Fitting a minibinder to the sheet of a YEATS domain

A beta sheet poses an awkward chemical problem. Its edges offer backbone hydrogen bonds that demand precise alignment, while its face mixes greasy side chains with charges that are costly to strip of water. Here a 63-residue minibinder meets such a surface on the YEATS domain of Arabidopsis thaliana transcription initiation factor TFIID subunit 14b.

Target sequence: KLKDIEISVPIVYGNVAFWLGKKASEYQSHKWAVYVRGATNEDISVVVKKVVFQLHSSFNSPTRVIEEPPFEVSESGWGEFEIAMTLHFHSDVCDKPLSLYHHLKLYPEDESGPLTMKKPVVVESYDEIVFPDPSESFLARVQNH

Starting binder: LNPSVFIPPKGQKPSEEEIERIIKGFIEFYRSLGLDEDEYKKPLRKLVKAIRSGKYKRHYIEN

Structure prediction before any mutation:
């Protein structure tokens, strides 16, 4: 382990949602995607081995394991619910996973009029994952990538 | 190299240069989703404001 060094990985996670318009029904009004991305929209697979998305139990196979970028899940529906995203790291990075929680948003929160239903909804969080005292192999992986 | 991954001094928030790279990267992402500027400008502004505030979560993870 390398003392007094930190590796910081800035990430953005959240969802985009699109109203289905003419195809919308009471039970399928939007399509959406939930994702975890590097803050500069770059591939974080140098650090993250896989991401496990936990969807609402009503979805077929609600546990979605994404083992390569893009780390995202796309679906359709009408409901808003909490999605857990568990980031698993390579063994030389960290043995402990990180769970993030995002409340899926389909409907505009700051509604200002009837025309806003047609605009895509984007709701995101910016966080940093901080690895103190990294292993030499972890640091080399980041520096060489 | 890898602009999403960096080794900063402890507690240091992103520089303005890093923020500019974040802006450019996310504009590419939003456009890949089919969003035009009117559709992504507000979420992009919220993202930048969160980053500049320095109040975002830091998840410290140790083996």
């Amino acid at each position: 382990k390398l003392k007094d060094i930190e590796i910081s990985v800035p990430i953005v996670y959240g969802n985009v949602a699109f109203w289905l318009g003419k195809k919308a029904s009471e039970y399928q009004s939007h399509k959406w995607a939930v994702y975890v991305r590097g803050a500069t929209n770059e591939d974080i697979s140098v650090v993250v081995k896989k991401v496990v998305f936990q969807l609402h139990s009503s979805f077929n196979s609600p546990t979605r394991v994404i083992e390569e970028p893009p780390f995202e899940v796309s679906e359709s529906g009408w409901g808003e619910f909490e999605i857990a995203m568990t980031l698993h790291f390579h063994s030389d990075v960290c043995d402990k996973p990180l769970s993030l929680y995002h409340h899926l948003k389909l409907y505009p929160e700051d509604e200002s009029g009837p025309l806003t239903m047609k605009k895509p909804v984007v709701v995101e969080s910016y966080d940093e994952i901080v690895f103190p005292d990294p292993s030499e192999s972890f640091l080399a992986r980041v520096q060489n990538h | 190299l890898n602009p999403s991954v960096f080794i900063p001094p402890k507690g240091q928030k992103p520089s303005e240069e890093e923020i500019e790279r974040i802006i450019k990267g996310f504009i590419e992402f939003y456009r890949s989703l089919g969003l035009d500027e009117d559709e992504y400008k507000k979420p992009l502004r919220k993202l930048v404001k969160a980053i500049r505030s320095g109040k975002y979560k830091r998840h410290y993870i140790e083996n």

All structures and binding effects here are computed predictions, not laboratory measurements.

The starting binder lays two helices across the sheet and pairs a short strand near each of its ends with a target strand. Each mutant is made from the best design so far, the parent, and compared with it.

Versus the parent, the p.Ser4Ala and p.Ile61Leu mutant is predicted to bind about equally well. Binder position 4 trades a hydrogen bond to target Thr40 for a backbone bond to Glu42. Leu61 loses target Cys94 and Leu98 but stays against Phe89, Ile129 and Phe131, in the same hydrophobic patch.

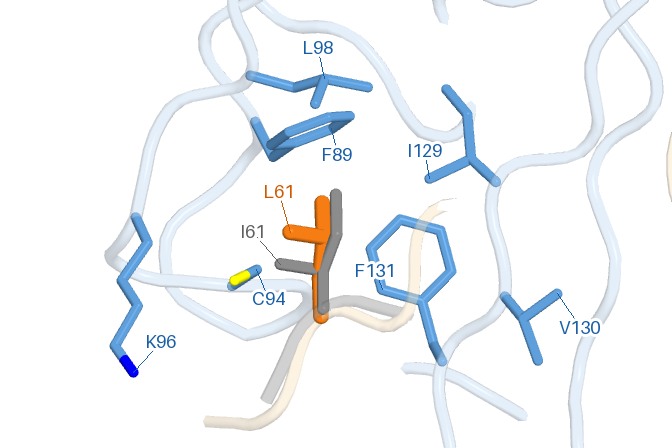
The p.Ile61Leu site, with the old side chain gray, the new one orange, and target residues including Phe89, Ile129 and Phe131 blue. In every panel, a dashed line is a polar contact in that particular model; the discussion ignores those that don't recur across predictions.

The modelled effect of p.Ile7Tyr with p.Lys42Tyr on binding is neutral. In a shifted pose, binder residue 7 leaves target Leu139 for Val9, Val46 and Val142, while position 42 gives up its salt bridge to target Asp110. The gains and losses may cancel.

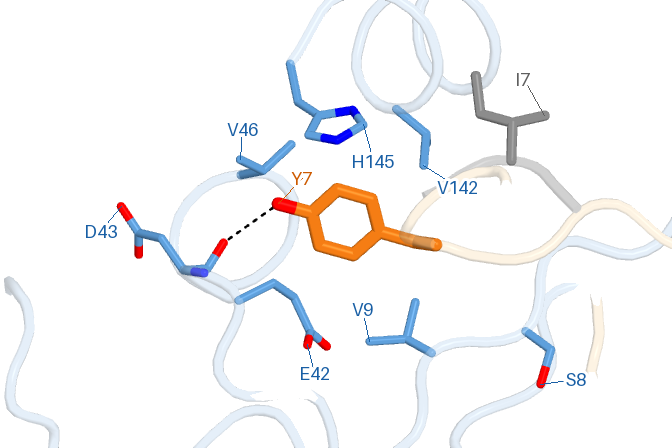
The p.Ile7Tyr site with target Val9, Val46 and Val142.

For p.Leu35Phe with p.His59Tyr, the computed outcome is no real change in engagement. The larger Phe35 adds target Val16 and Val122 to its contacts. Tyr59 loses histidine's hydrogen bond to target Asp127 but keeps the backbone pairing with Glu128 and Val130.

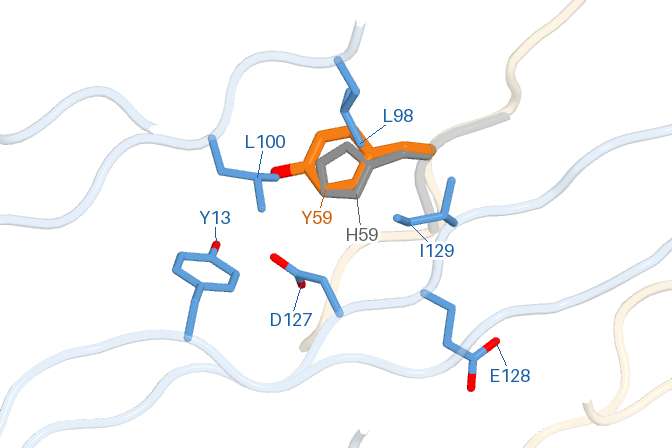
The p.His59Tyr site with target Leu98, Leu100 and Asp127.

Combining p.Lys57Pro and p.Ile61Phe has no clear effect on predicted binding. Pro57 keeps the backbone bond to target Glu128, as proline's carbonyl can still accept one. The pose shifts, and Phe61 fits the hydrophobic patch while also reaching target Lys96.

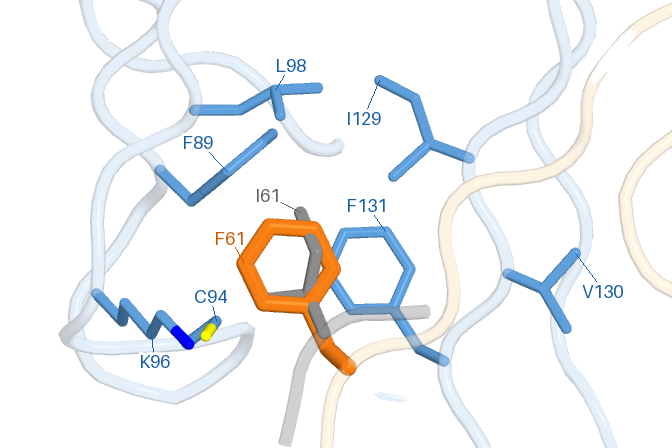
The p.Ile61Phe site with target Phe89, Lys96 and Phe131.

The set p.Leu1Gln, p.Lys42Glu, p.His59Asp and p.Ile61Leu is modelled as neither favorable nor unfavorable. The binder shifts, Gln1 and Glu42 find no lasting partner, and Asp59 puts a negative charge beside target Asp127. Binder positions 59 and 61 retain their backbone bonds, which may explain why the repulsion is tolerated.

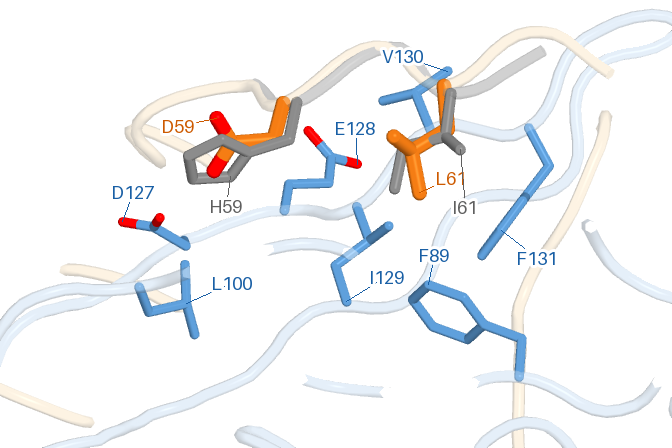
The p.Ile61Leu and p.His59Asp sites with target Phe89, Asp127 and Val130.

With the parent as baseline, p.Phe6Leu plus p.Ile61Phe keeps expected affinity level. Leu6 preserves the backbone bond to target Ser8 and the contact with Pro10. Phe61 adds target Lys96 and Pro97, again extending its reach without evident reward.

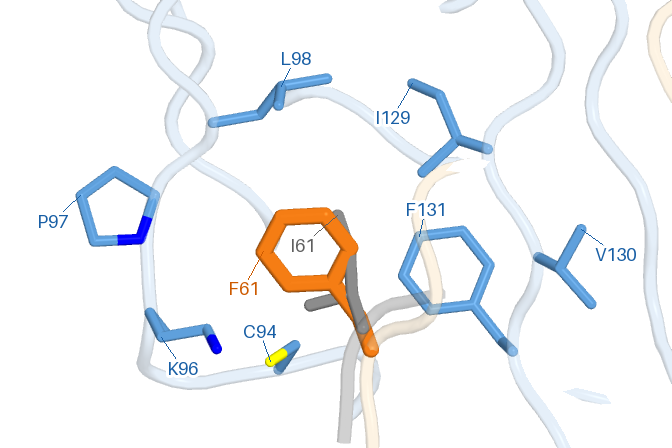
The p.Ile61Phe site with target Lys96, Pro97 and Leu98.

The p.Ser4Ala and p.His59Gln mutant is predicted to be as good a binder as the parent. Gln59 reproduces histidine's contacts, including the hydrogen bond to target Asp127, a natural role for an amide. Ala4 moves from target Thr40 to Glu6 as the pose changes. The starting design remains the parent.

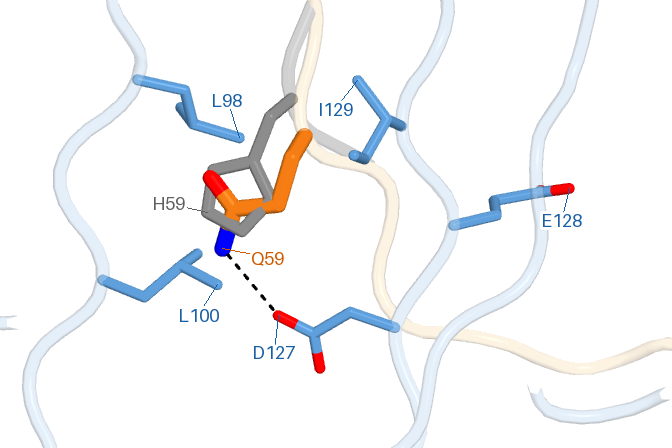
The p.His59Gln site with target Leu98, Leu100 and Asp127.

The computed effect of p.Tyr56Phe with p.Ile61Leu on binding is positive. Without its hydroxyl, binder residue 56 loses a hydrogen bond to target Glu128, but in a shifted pose it adds target Pro10, Ala39 and Asp127. Leu61 holds most of its patch. The binder may simply sit better, though neither substitution is tested alone. Both carry forward.

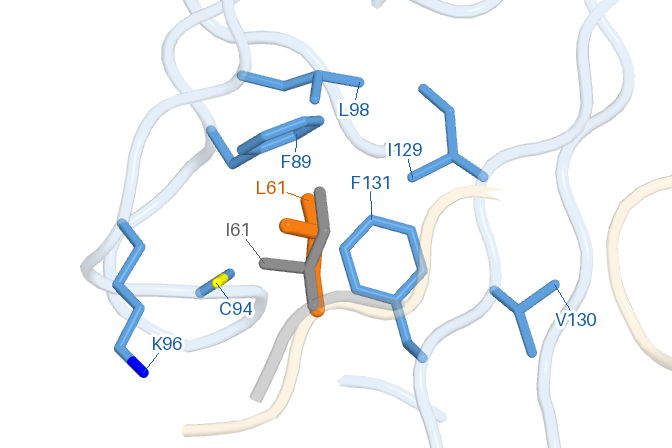
The p.Ile61Leu site with target Phe89, Cys94 and Phe131.

For p.Pro3Ala, p.Pro14Leu, p.Phe26Ser and p.Lys57Pro together, the predicted outcome is improved engagement. The parent's Phe26 lies against target Val12, Arg37, Ala39 and Asn41, whereas Ser26 hydrogen bonds to that arginine. Ala3 and Leu14 only graze the target, and Pro57 keeps one of two backbone bonds. A small polar residue may suit this partly polar spot, but the credit cannot be divided. All four enter the parent.

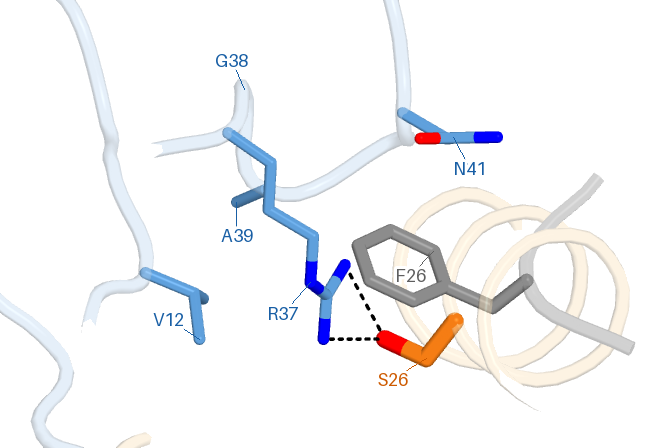
The p.Phe26Ser site with target Val12, Arg37 and Asn41.

Adding p.Ala3Arg and p.Phe6Asn has no appreciable effect on modelled binding. Arg3 merely brushes target Thr40. Asn6 keeps the backbone bond to target Ser8, as leucine does, suggesting that the main chain matters most here.

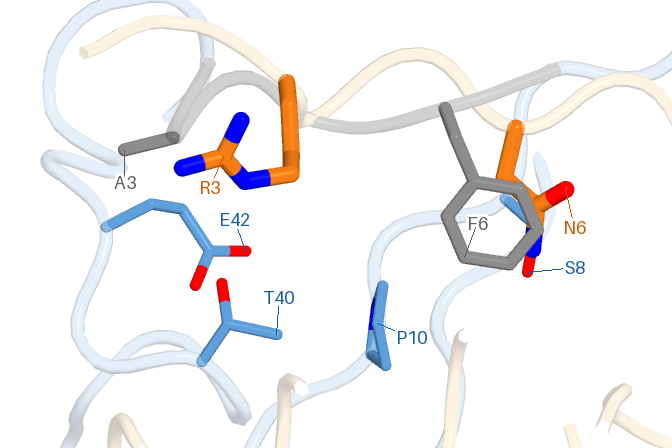
The p.Phe6Asn and p.Ala3Arg sites with target Ser8, Pro10 and Thr40.

The set p.Val5Ala, p.Tyr30Phe, p.Glu39Trp and p.Ile51Met is unfavorable for predicted binding. Phe30 cannot make tyrosine's hydrogen bond to target Glu124, and Ala5 exchanges packing against target Val142 for a backbone bond to Ser8. Trp39 adds target Lys119, while Met51 stays on target Tyr126. The contacts single out no culprit, and the parent is kept.

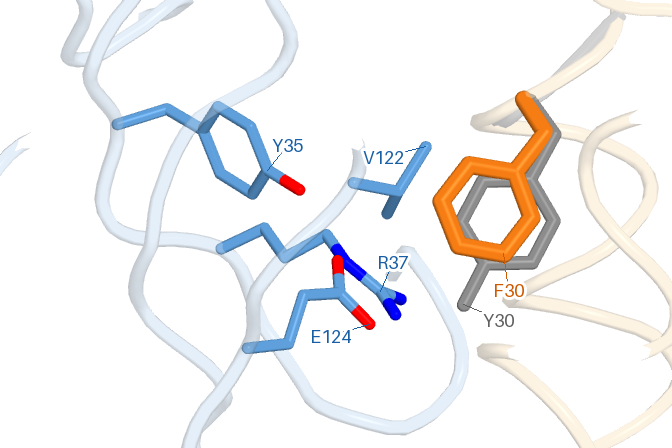
The p.Tyr30Phe site with target Val122 and Glu124.

Relative to the parent, p.Ile7Trp with p.Arg58Lys leaves computed affinity near baseline. Binder residue 7 moves from target Ile5, Ile7 and Leu139 to Ser8, Val9 and Pro10. Lys58 still touches target Glu128 but lacks arginine's salt bridge. A new bridge from binder Lys10 to target Glu6 may compensate.

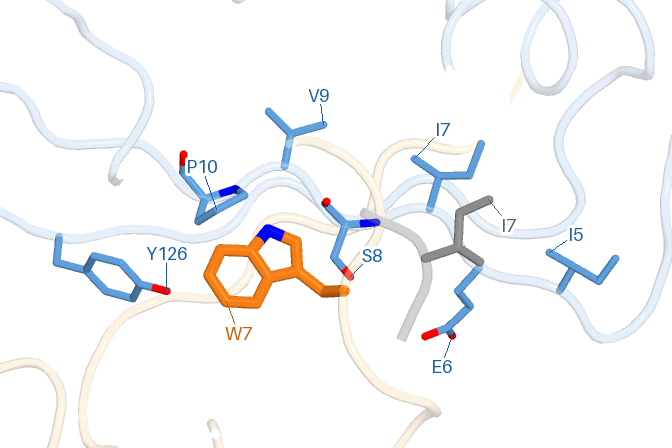
The p.Ile7Trp site with target Ser8, Val9 and Pro10.

Versus the parent, the p.Pro8Arg and p.Tyr60Leu mutant is predicted to be the stronger binder. Pro8 only rests on target Ser8. Arg8 also hydrogen bonds to it, pairs with the backbone of target Glu6 and forms a salt bridge with target Glu128. Arginine brings a backbone NH and a positive charge, both absent from proline, which plausibly suits this acidic edge. Leu60 stays on target Val130 and may contribute too. Both are kept.

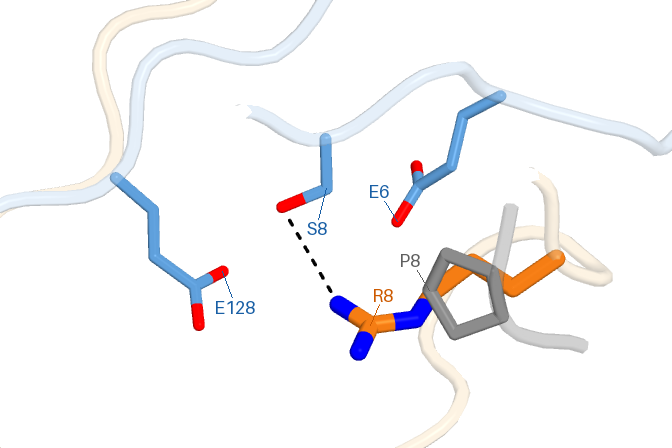
The p.Pro8Arg site with target Glu6, Ser8 and Glu128.

The expected effect of p.Leu1Gln with p.Phe56Tyr on binding is neutral. Gln1 makes no stable contact, and either ring at binder position 56 lies against target Tyr126 and Glu128. The hydroxyl's harmless return cautions against crediting the earlier gain to its removal alone.

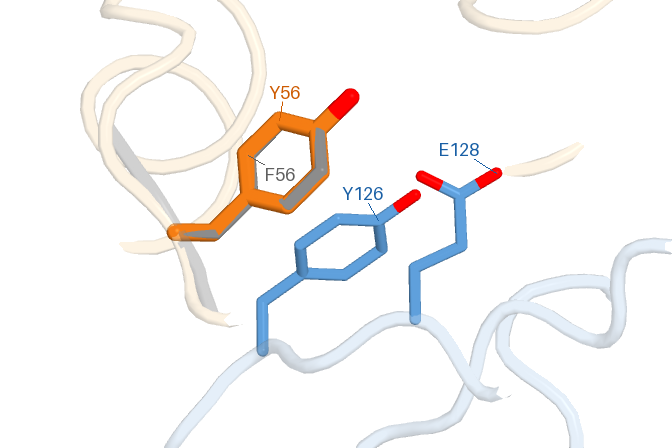
The p.Phe56Tyr site with target Tyr126 and Glu128.

For p.Tyr30Arg with p.Leu60Val, the modelled outcome is essentially unchanged engagement. Binder position 30 loses its hold on target Glu124, and position 60 moves from target Val130 to Pro132. The tyrosine's hydrogen bond thus looks dispensable here, so its loss may not explain the weaker prediction for the Phe30 mutant.

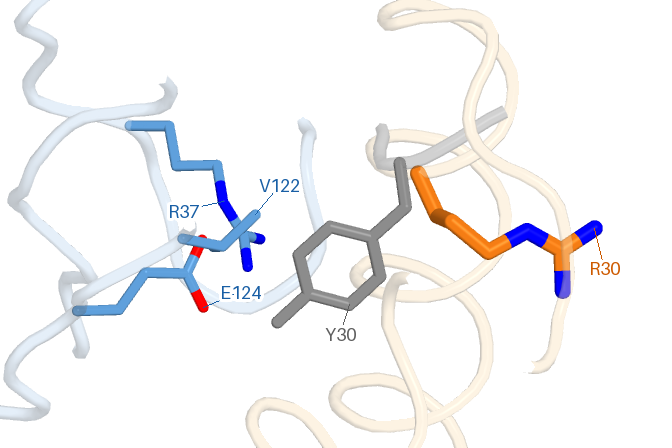
The p.Tyr30Arg site with target Arg37, Val122 and Glu124.

The best design overall carries p.Pro3Ala, p.Pro8Arg, p.Pro14Leu, p.Phe26Ser, p.Tyr56Phe, p.Lys57Pro, p.Tyr60Leu and p.Ile61Leu. It is predicted to bind far better than the start, with a confidently modelled interface.

Final binder: LNASVFIRPKGQKLSEEEIERIIKGSIEFYRSLGLDEDEYKKPLRKLVKAIRSGKFPRHLLEN

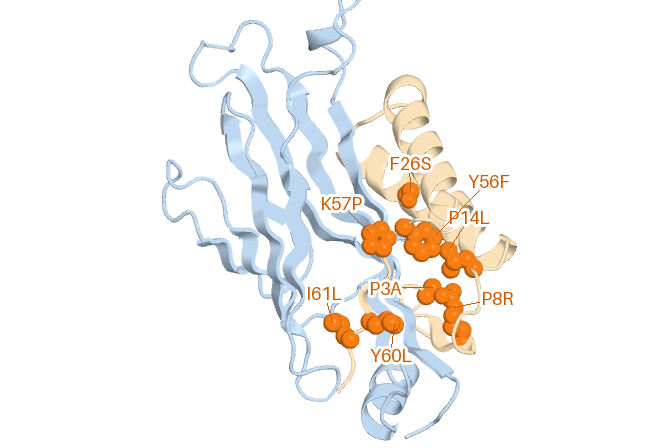
The final complex, with the target pale blue, the binder pale orange and side chains that differ from the start as orange spheres.

The predictions favor a binder that pairs backbone with backbone at both ends: positions 57, 59 and 61 with target Glu128 and Val130, and positions 6, 8 and 10 with target Ser8, Glu6 and Asp4. Side chains at 6 and 59 can vary widely, while 61 accepts isoleucine, leucine or phenylalanine in its hydrophobic patch. Across the sheet, the favored binder retains Phe29, Leu33, Leu35, Leu47 and an aromatic ring at 56.

The predicted gains come in groups, which include arginine at 8, beside the target's glutamates, and serine at 26, facing target Arg37. The models argue for avoiding the combination of binder Ala5, Phe30, Trp39 and Met51, and probably proline where a backbone NH could pair with the target. They give little reason to add bulk just to touch more surface.